Mutating a helical minibinder against UPF0342 protein CACET_c18030

The target was UPF0342 protein CACET_c18030, from Bacillota.

Target sequence: MNVYDCAHQLARGLKESREYQEYKDLERKVKTTPQCKAMVDDFRKRQLQVQGQQMMKQQVDENTLKELQSLHHVLMQNPLVAEFMHAEFKLSQMMSDVYKILGEALDLDISGLE

Starting binder sequence: GPSSAAIALIFFALFLKAFRKFKEQLKKIEEEGEDEDEEESERFLFQLGLTASFYFRQFLKALLNQ

A model of the two together, with the target as the first chain:
């Protein structure tokens, strides 16, 4: 089996995984629930502003972080939004684990992957 | 497409870096009740989580956008 056949099998496994399926299902439910979509969209817009400041080496306002943290707490009280956010985290963890497996197998950790 | 894969890899690398820092900070909080302000430590953890989730989302967008 060549490397590209293996890559296609990995892609199939990822697509069929519980983590991916739950993420896609919850993404759809959030997008079709106007209140939840509005909450997530608002949080993501504010998150983008903070990330833009960090990427430009601007100081992030402490009050802005406190407000975003409070908003996140409110979001997590909504069951659908909380499930969606958790599903996104689990998917990201799975992708990190896949990368770790590849890196360990190839023994390629000789420079700055920090 | 000329750079879609390269852009996705850059964001994935940024995600991995932020995610590693997030896990290190989480472990630090779980292990210690040190002299650090707990509120500041929790806010830093939150900021690292925001950064990781942001880069992961950019990775997904770049990956699917081809």
């Amino acid at each position: 089996m060549n490397v590209y056949d293996c890559a296609h099998q990995l892609a199939r496994g990822l697509k069929e995984s519980r983590e991916y399926q739950e993420y896609k299902d919850l993404e759809r439910k959030v997008k079709t629930t106007p209140q939840c979509k509005a909450m997530v969209d608002d949080f993501r817009k504010r998150q983008l502003q903070v990330q833009g400041q960090q990427m430009m080496k601007q100081q992030v306002d402490e009050n802005t972080l406190k407000e975003l943290q409070s908003l996140h707490h409110v979001l997590m009280q909504n069951p659908l939004v909380a499930e969606f956010m958790h599903a996104e985290f689990k998917l990201s963890q799975m992708m990190s684990d896949v990368y770790k497996i590849l890196g360990e197998a190839l023994d390629l950790d000789i420079s700055g992957l920090e | 497409g000329p750079s879609s894969a390269a852009i996705a890899l850059i964001f994935f690398a940024l995600f991995l870096k932020a995610f590693r820092k997030f896990k290190e900070q989480l472990k630090k909080i779980e292990e210690e009740g040190e002299d650090e302000d707990e509120e500041e430590s929790e806010r830093f953890l939150f900021q690292l989580g925001l950064t990781a989730s942001f880069y992961f989302r950019q990775f997904l967008k770049a990956l699917l956008n081809q």

All structures and effects on binding described here were computed, not measured by experiment.

Round 1 combined F15Y and R20P in the binder's first helix with F56M in its second. F15 had rested on target S92 and S96, R20 had hydrogen-bonded to the target's L113 backbone, and F56 had packed against target E88, L91, S92 and M95. The predicted effect on binding was strongly unfavorable. No reliable pose emerged; a helix-breaking proline was a plausible cause, though not an isolated one.

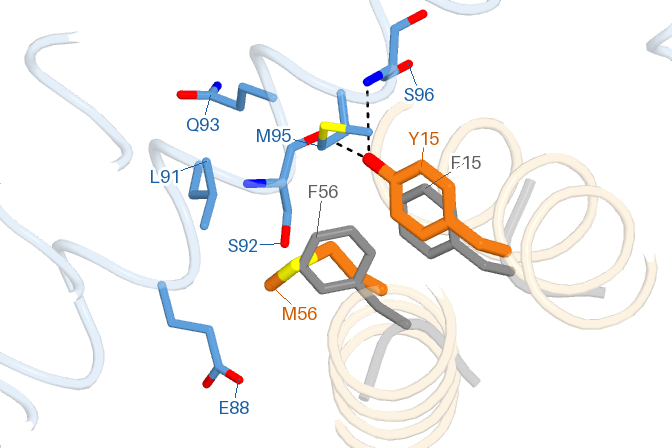
Binder F56M and F15Y, old side chains gray and new orange, with target E88, L91, S92, M95 and S96 in blue. Each close-up shows one of several predicted models, with close polar atoms joined by dashes; the text counts only contacts that most of the models share.

Round 2 introduced K23E, E42Y and F54Y. Binder K23 and E42 had only grazed target Q93 and Q69, respectively, while F54 lay against target L48 and Q51. Together the mutations were predicted to disfavor binding heavily. The binder could not be placed with confidence, leaving no contacts to explain why.

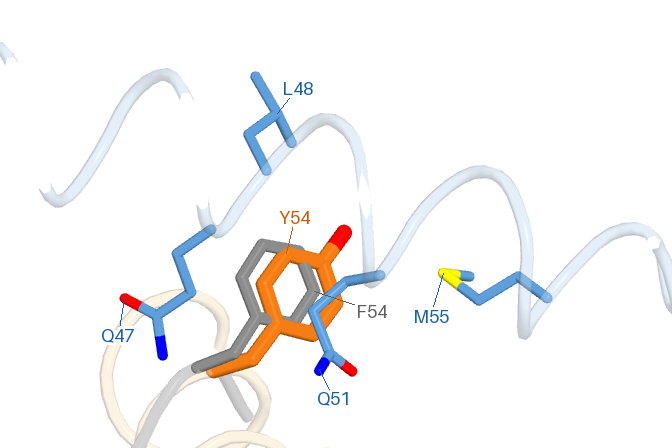
Binder F54Y, overlaid on the earlier pose, with target Q47, L48, Q51 and M55.

Round 3 made F12S and R20Y in the first helix, where F12 had covered target M95 and Y99 and R20 had reached target L113. This likely made a much looser binder than the baseline, still the starting design. S12 scarcely reached target Y99, and Y20 only brushed target S96, K100 and I110. Losing both aromatic packing and a hydrogen bond probably accounted for the drop.

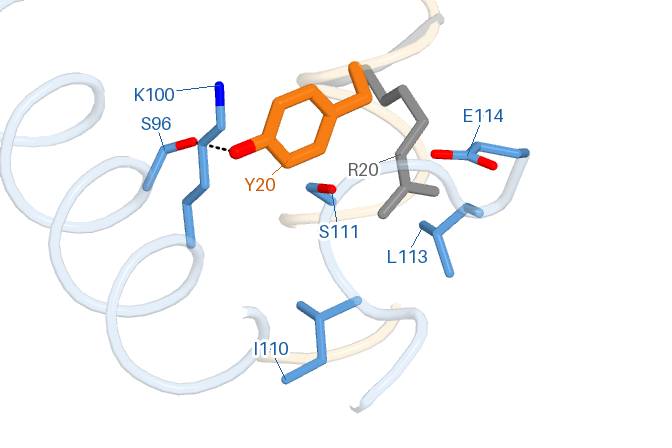
Binder R20Y with target S96, K100, I110 and L113.

Round 4 paired R43Y and L60V in the second helix. R43 had lain along target E62, L65 and K66, forming a salt bridge with E62, and L60 had touched target Y23. The variant was predicted to bind far less strongly than the baseline. Without a trustworthy pose, I could not tell whether the bulky ring or the shorter valine mattered more.

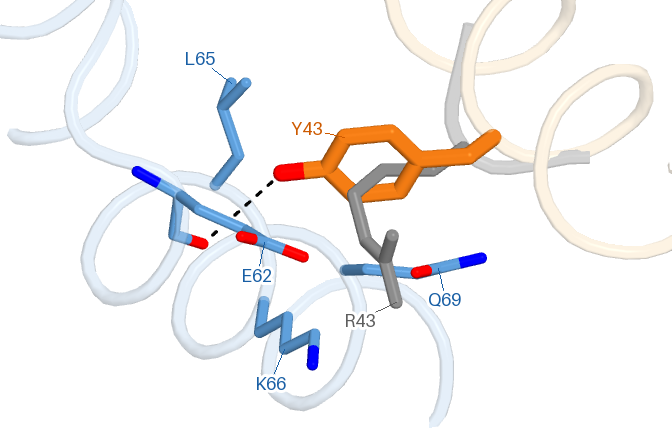
Binder R43Y with target E62, L65, K66 and Q69.

Round 5 brought F15L, L16F and K23A to the first helix. F15 had contacted target S92 and S96, L16 target S96 and Y99, and K23, marginally, target Q93. Once these were introduced, the modelled interaction weakened. L15 kept the same partners, while F16 packed against target Y99, K100 and I110. Contacts were both gained and lost elsewhere, so they offered no clear explanation.

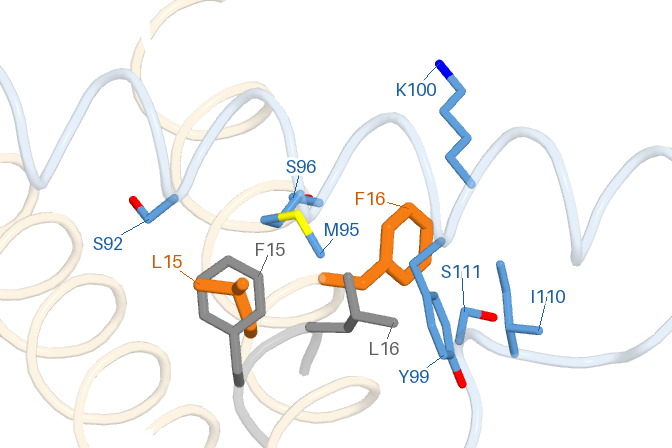
Binder L16F and F15L with target S92, S96, Y99, K100 and I110.

Round 6 tried F15W, K17D and E39L. Binder F15 had sat over target S92 and S96, K17 against target E114, and E39 had no steady partner. The variant was predicted to hold the target far more loosely than the baseline. W15 reached target M95 as binder F12 lost it, and D17 left target E114. The larger ring may have crowded its neighbors, and aspartate would suit an acidic partner poorly.

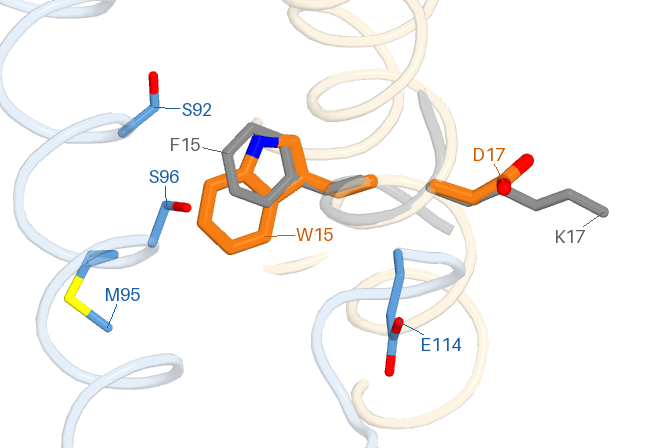
Binder F15W and K17D with target S92, M95, S96 and E114.

Round 7 combined F12T, at the ring covering target M95 and Y99, with Q47N, at the binder glutamine touching target L65. The computed effect was highly unfavorable for binding. There was no dependable pose, although both mutations shortened packing side chains, and F12 had also been replaced in round 3.

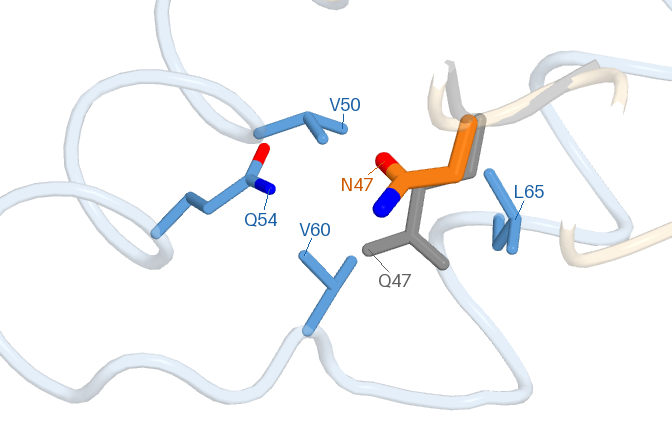
Binder Q47N with target V50, Q54, V60 and L65.

Round 8 made T51S and L64E in the second helix. T51 had hydrogen-bonded to target Q51, while L64 had no lasting contact. The pair was predicted to favor binding and became the baseline. S51 hydrogen-bonded to target Q51 and Q54, and E64 formed a salt bridge with target K24, despite lying near target E27. Binder Y55 also gained a hydrogen bond to target Q51. The added polar contacts may have helped, but neither mutation was tested alone.

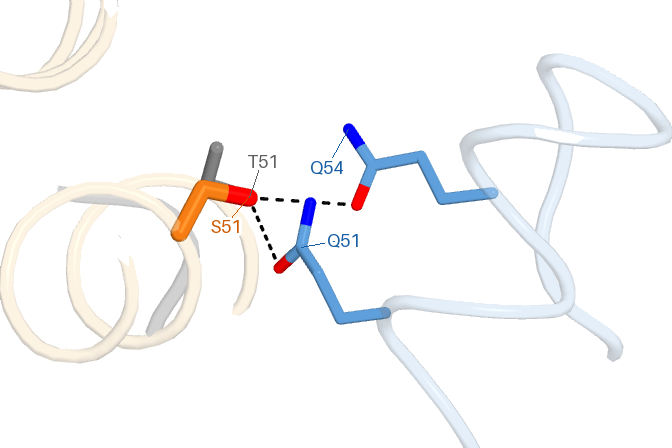
Binder T51S with target Q51 and Q54.

Round 9 introduced L16N and E42R. Binder L16 had packed against target S96 and Y99, and E42 had skimmed target Q69. The binder was likely neither tighter nor looser, and the baseline stayed. N16 still touched target Y99 and hydrogen-bonded to S96, perhaps compensating for the lost hydrophobic surface, while R42 remained peripheral.

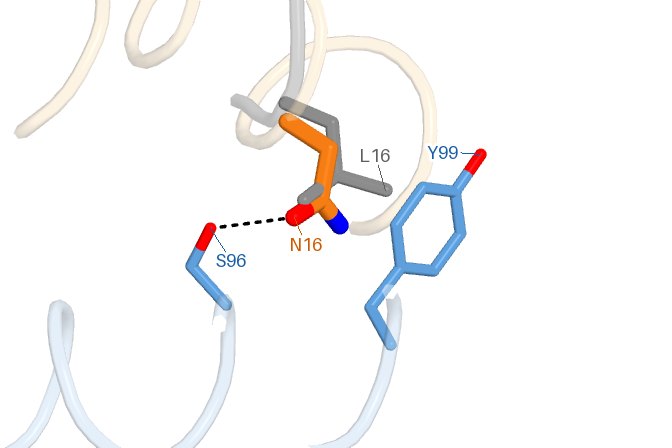
Binder L16N with target S96 and Y99.

Round 10 combined S4P, R20K and R43L. In the baseline, binder S4 had no steady contact, R20 formed a salt bridge with target E114, and R43 paired with target E62 while close to the positive K66. The variant was predicted to bind more strongly, and all three mutations were carried forward. P4 and K20 made no lasting contacts, but L43 packed against target E62, L65, K66 and Q69. Leucine plausibly suited the aliphatic parts of those side chains while removing the repulsion, though its contribution was not isolated.

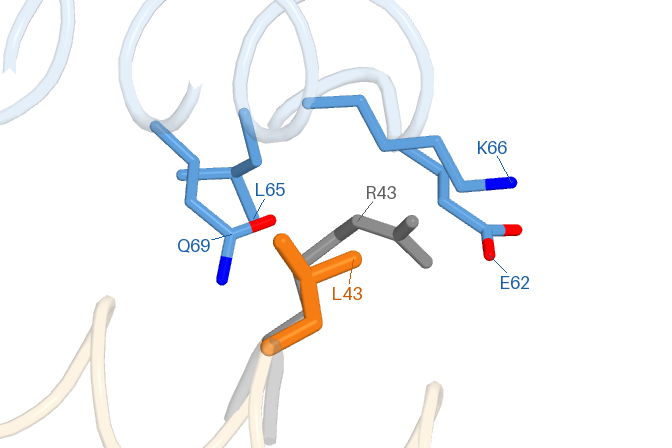
Binder R43L with target E62, L65, K66 and Q69.

Round 11 made K23G, F46T and F56S. Binder K23 had grazed target Q93, F46 had nestled against target L68, Q69 and H72, and F56 against target E88, L91, S92 and M95. With these in place, the computed interaction weakened sharply. No confident placement was found, but removing two large rings probably cost much of the buried surface.

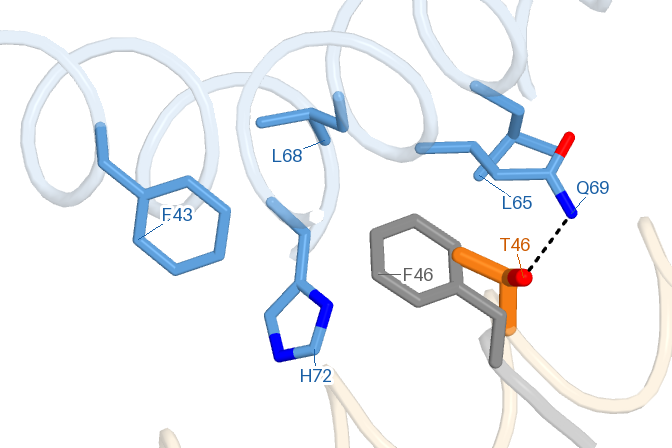
Binder F46T with target F43, L68, Q69 and H72.

Round 12 tried F19I, F46Y and S53A. Binder F19 had covered target F89, Q93 and S96, F46 had met target L68, Q69 and H72, and S53 had hydrogen-bonded to target Q47. Afterward, the binder's predicted hold was much looser than the baseline's. Y46 added hydrogen bonds to target H72 and the L68 backbone, but I19 and A53 nearly lost contact. Those losses may have outweighed any benefit from the new hydroxyl.

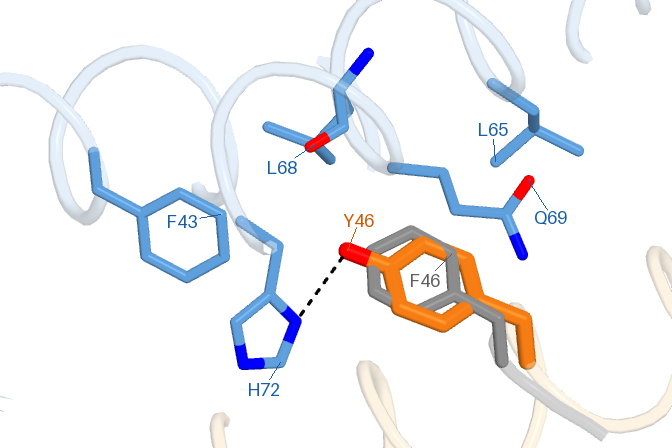
Binder F46Y with target L68, Q69 and H72.

Round 13 paired F22Y, at a first-helix ring touching target F89, with N65A, at a position without steady contact near the binder's end. The predicted effect was about neutral, and neither was kept. Y22 still packed against target F89, suggesting that either ring served, although binder R57 lost its salt bridge to target E88.

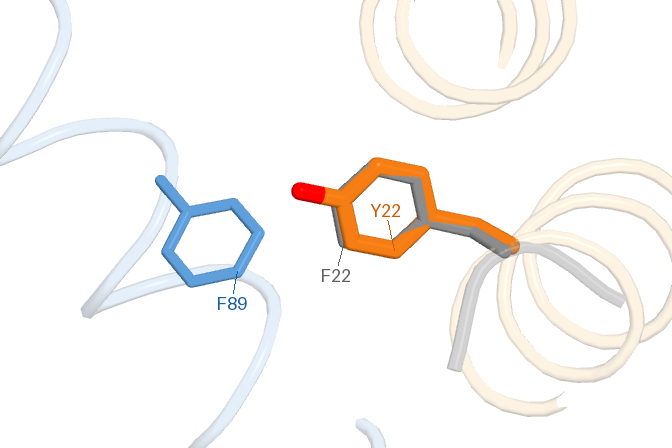
Binder F22Y with target F89.

Round 14 introduced L43V, Y55L and F56L along the second helix. L43 had met target E62, L65, K66 and Q69; Y55, target Q51 and M55; and F56, target E88, L91, S92 and M95. The set strongly disfavored binding in the prediction. V43 and L55 barely reached the target, and L56 retained only target L91 and S92. The smaller side chains apparently could not span the same surfaces.

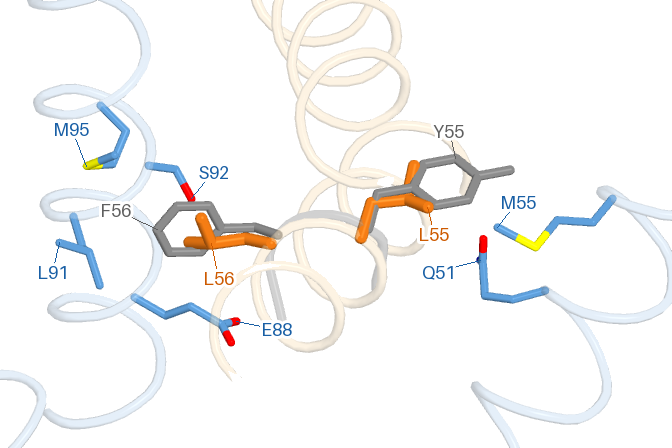
Binder F56L and Y55L with target Q51, M55, E88, L91, S92 and M95.

Round 15 made K23G and S51R. Binder K23 had lightly touched target Q93, and S51 had hydrogen-bonded to target Q51. The result was likely a looser binder than the baseline. R51 only skimmed target Q51 and Q54, and G23 made no steady contact. Arginine may have been too long for that hydrogen bond, and glycine may have destabilized the first helix.

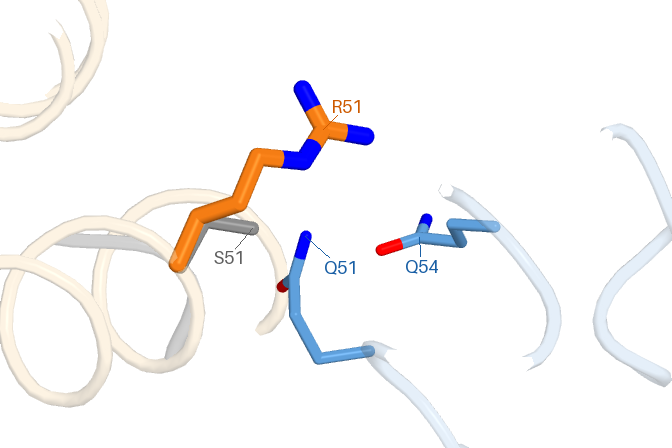
Binder S51R with target Q51 and Q54.

Round 16 combined L16E, F19V and Y55F. Binder L16 had touched target S96 and Y99; F19, target F89, Q93 and S96; and Y55, target Q51 and M55. The variant was expected to bind less strongly than the baseline. E16 kept target Y99 and hydrogen-bonded to S96, but sat near the like-charged target E114. V19 lost contact, and F55 touched target Q51 without a hydrogen bond. Any of these could have contributed.

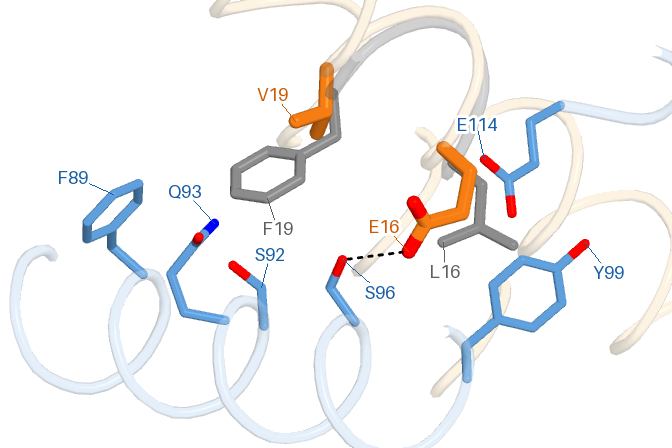
Binder L16E and F19V with target F89, Q93, S96, Y99 and E114.

Round 17 brought L50A, F54M and Y55R to the second helix. L50 had packed against target F43, Q47 and L68; F54 against target Q47, L48 and Q51; and Y55 against target Q51 and M55. Once they were introduced, the modelled interaction weakened greatly. A50 kept only its backbone hydrogen bond to target Q47, M54 lost target L48, and R55 had no steady partner. Lost hydrophobic packing seemed the likeliest reason.

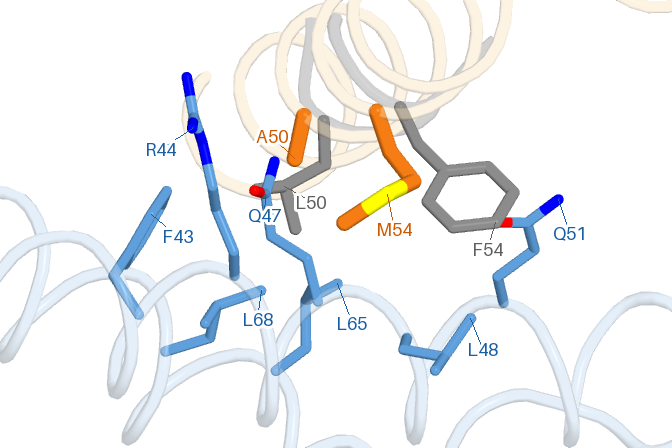
Binder L50A and F54M with target F43, Q47, L48, Q51 and L68.

The best design was that of round 10, carrying S4P, R20K, R43L, T51S and L64E. It had a confidently modelled interface and was predicted to bind far better than the start.

Final binder sequence: GPSPAAIALIFFALFLKAFKKFKEQLKKIEEEGEDEDEEESELFLFQLGLSASFYFRQFLKALENQ

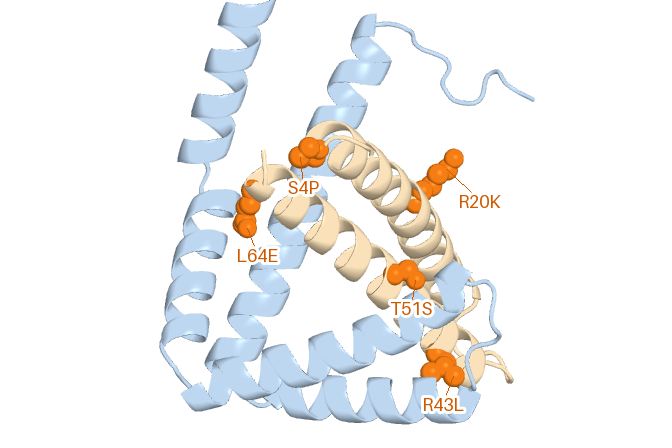
The final complex, with the target pale blue, the binder pale orange and side chains differing from the start as orange spheres.

Overall, the predictions favored large hydrophobic side chains on both binder helices, although mutations always came in groups, so individual preferences remained inferences. On the first helix, F12, F15 and F19 covered the target face running from F89 to Y99. On the second, F46 and L50 packed around target L68, F54 and Y55 around target Q51, and F56 against target L91 and M95.

Around that core, the predictions favored leucine at binder position 43, small hydrogen-bonding serines at 51 and 53 facing target Q51 and Q47, and a tyrosine hydroxyl at binder position 55. They tolerated asparagine at binder position 16 and tyrosine at 22. They argued against shrinking the core side chains, putting proline or glycine in the middle of a helix, and placing acidic residues near target E114.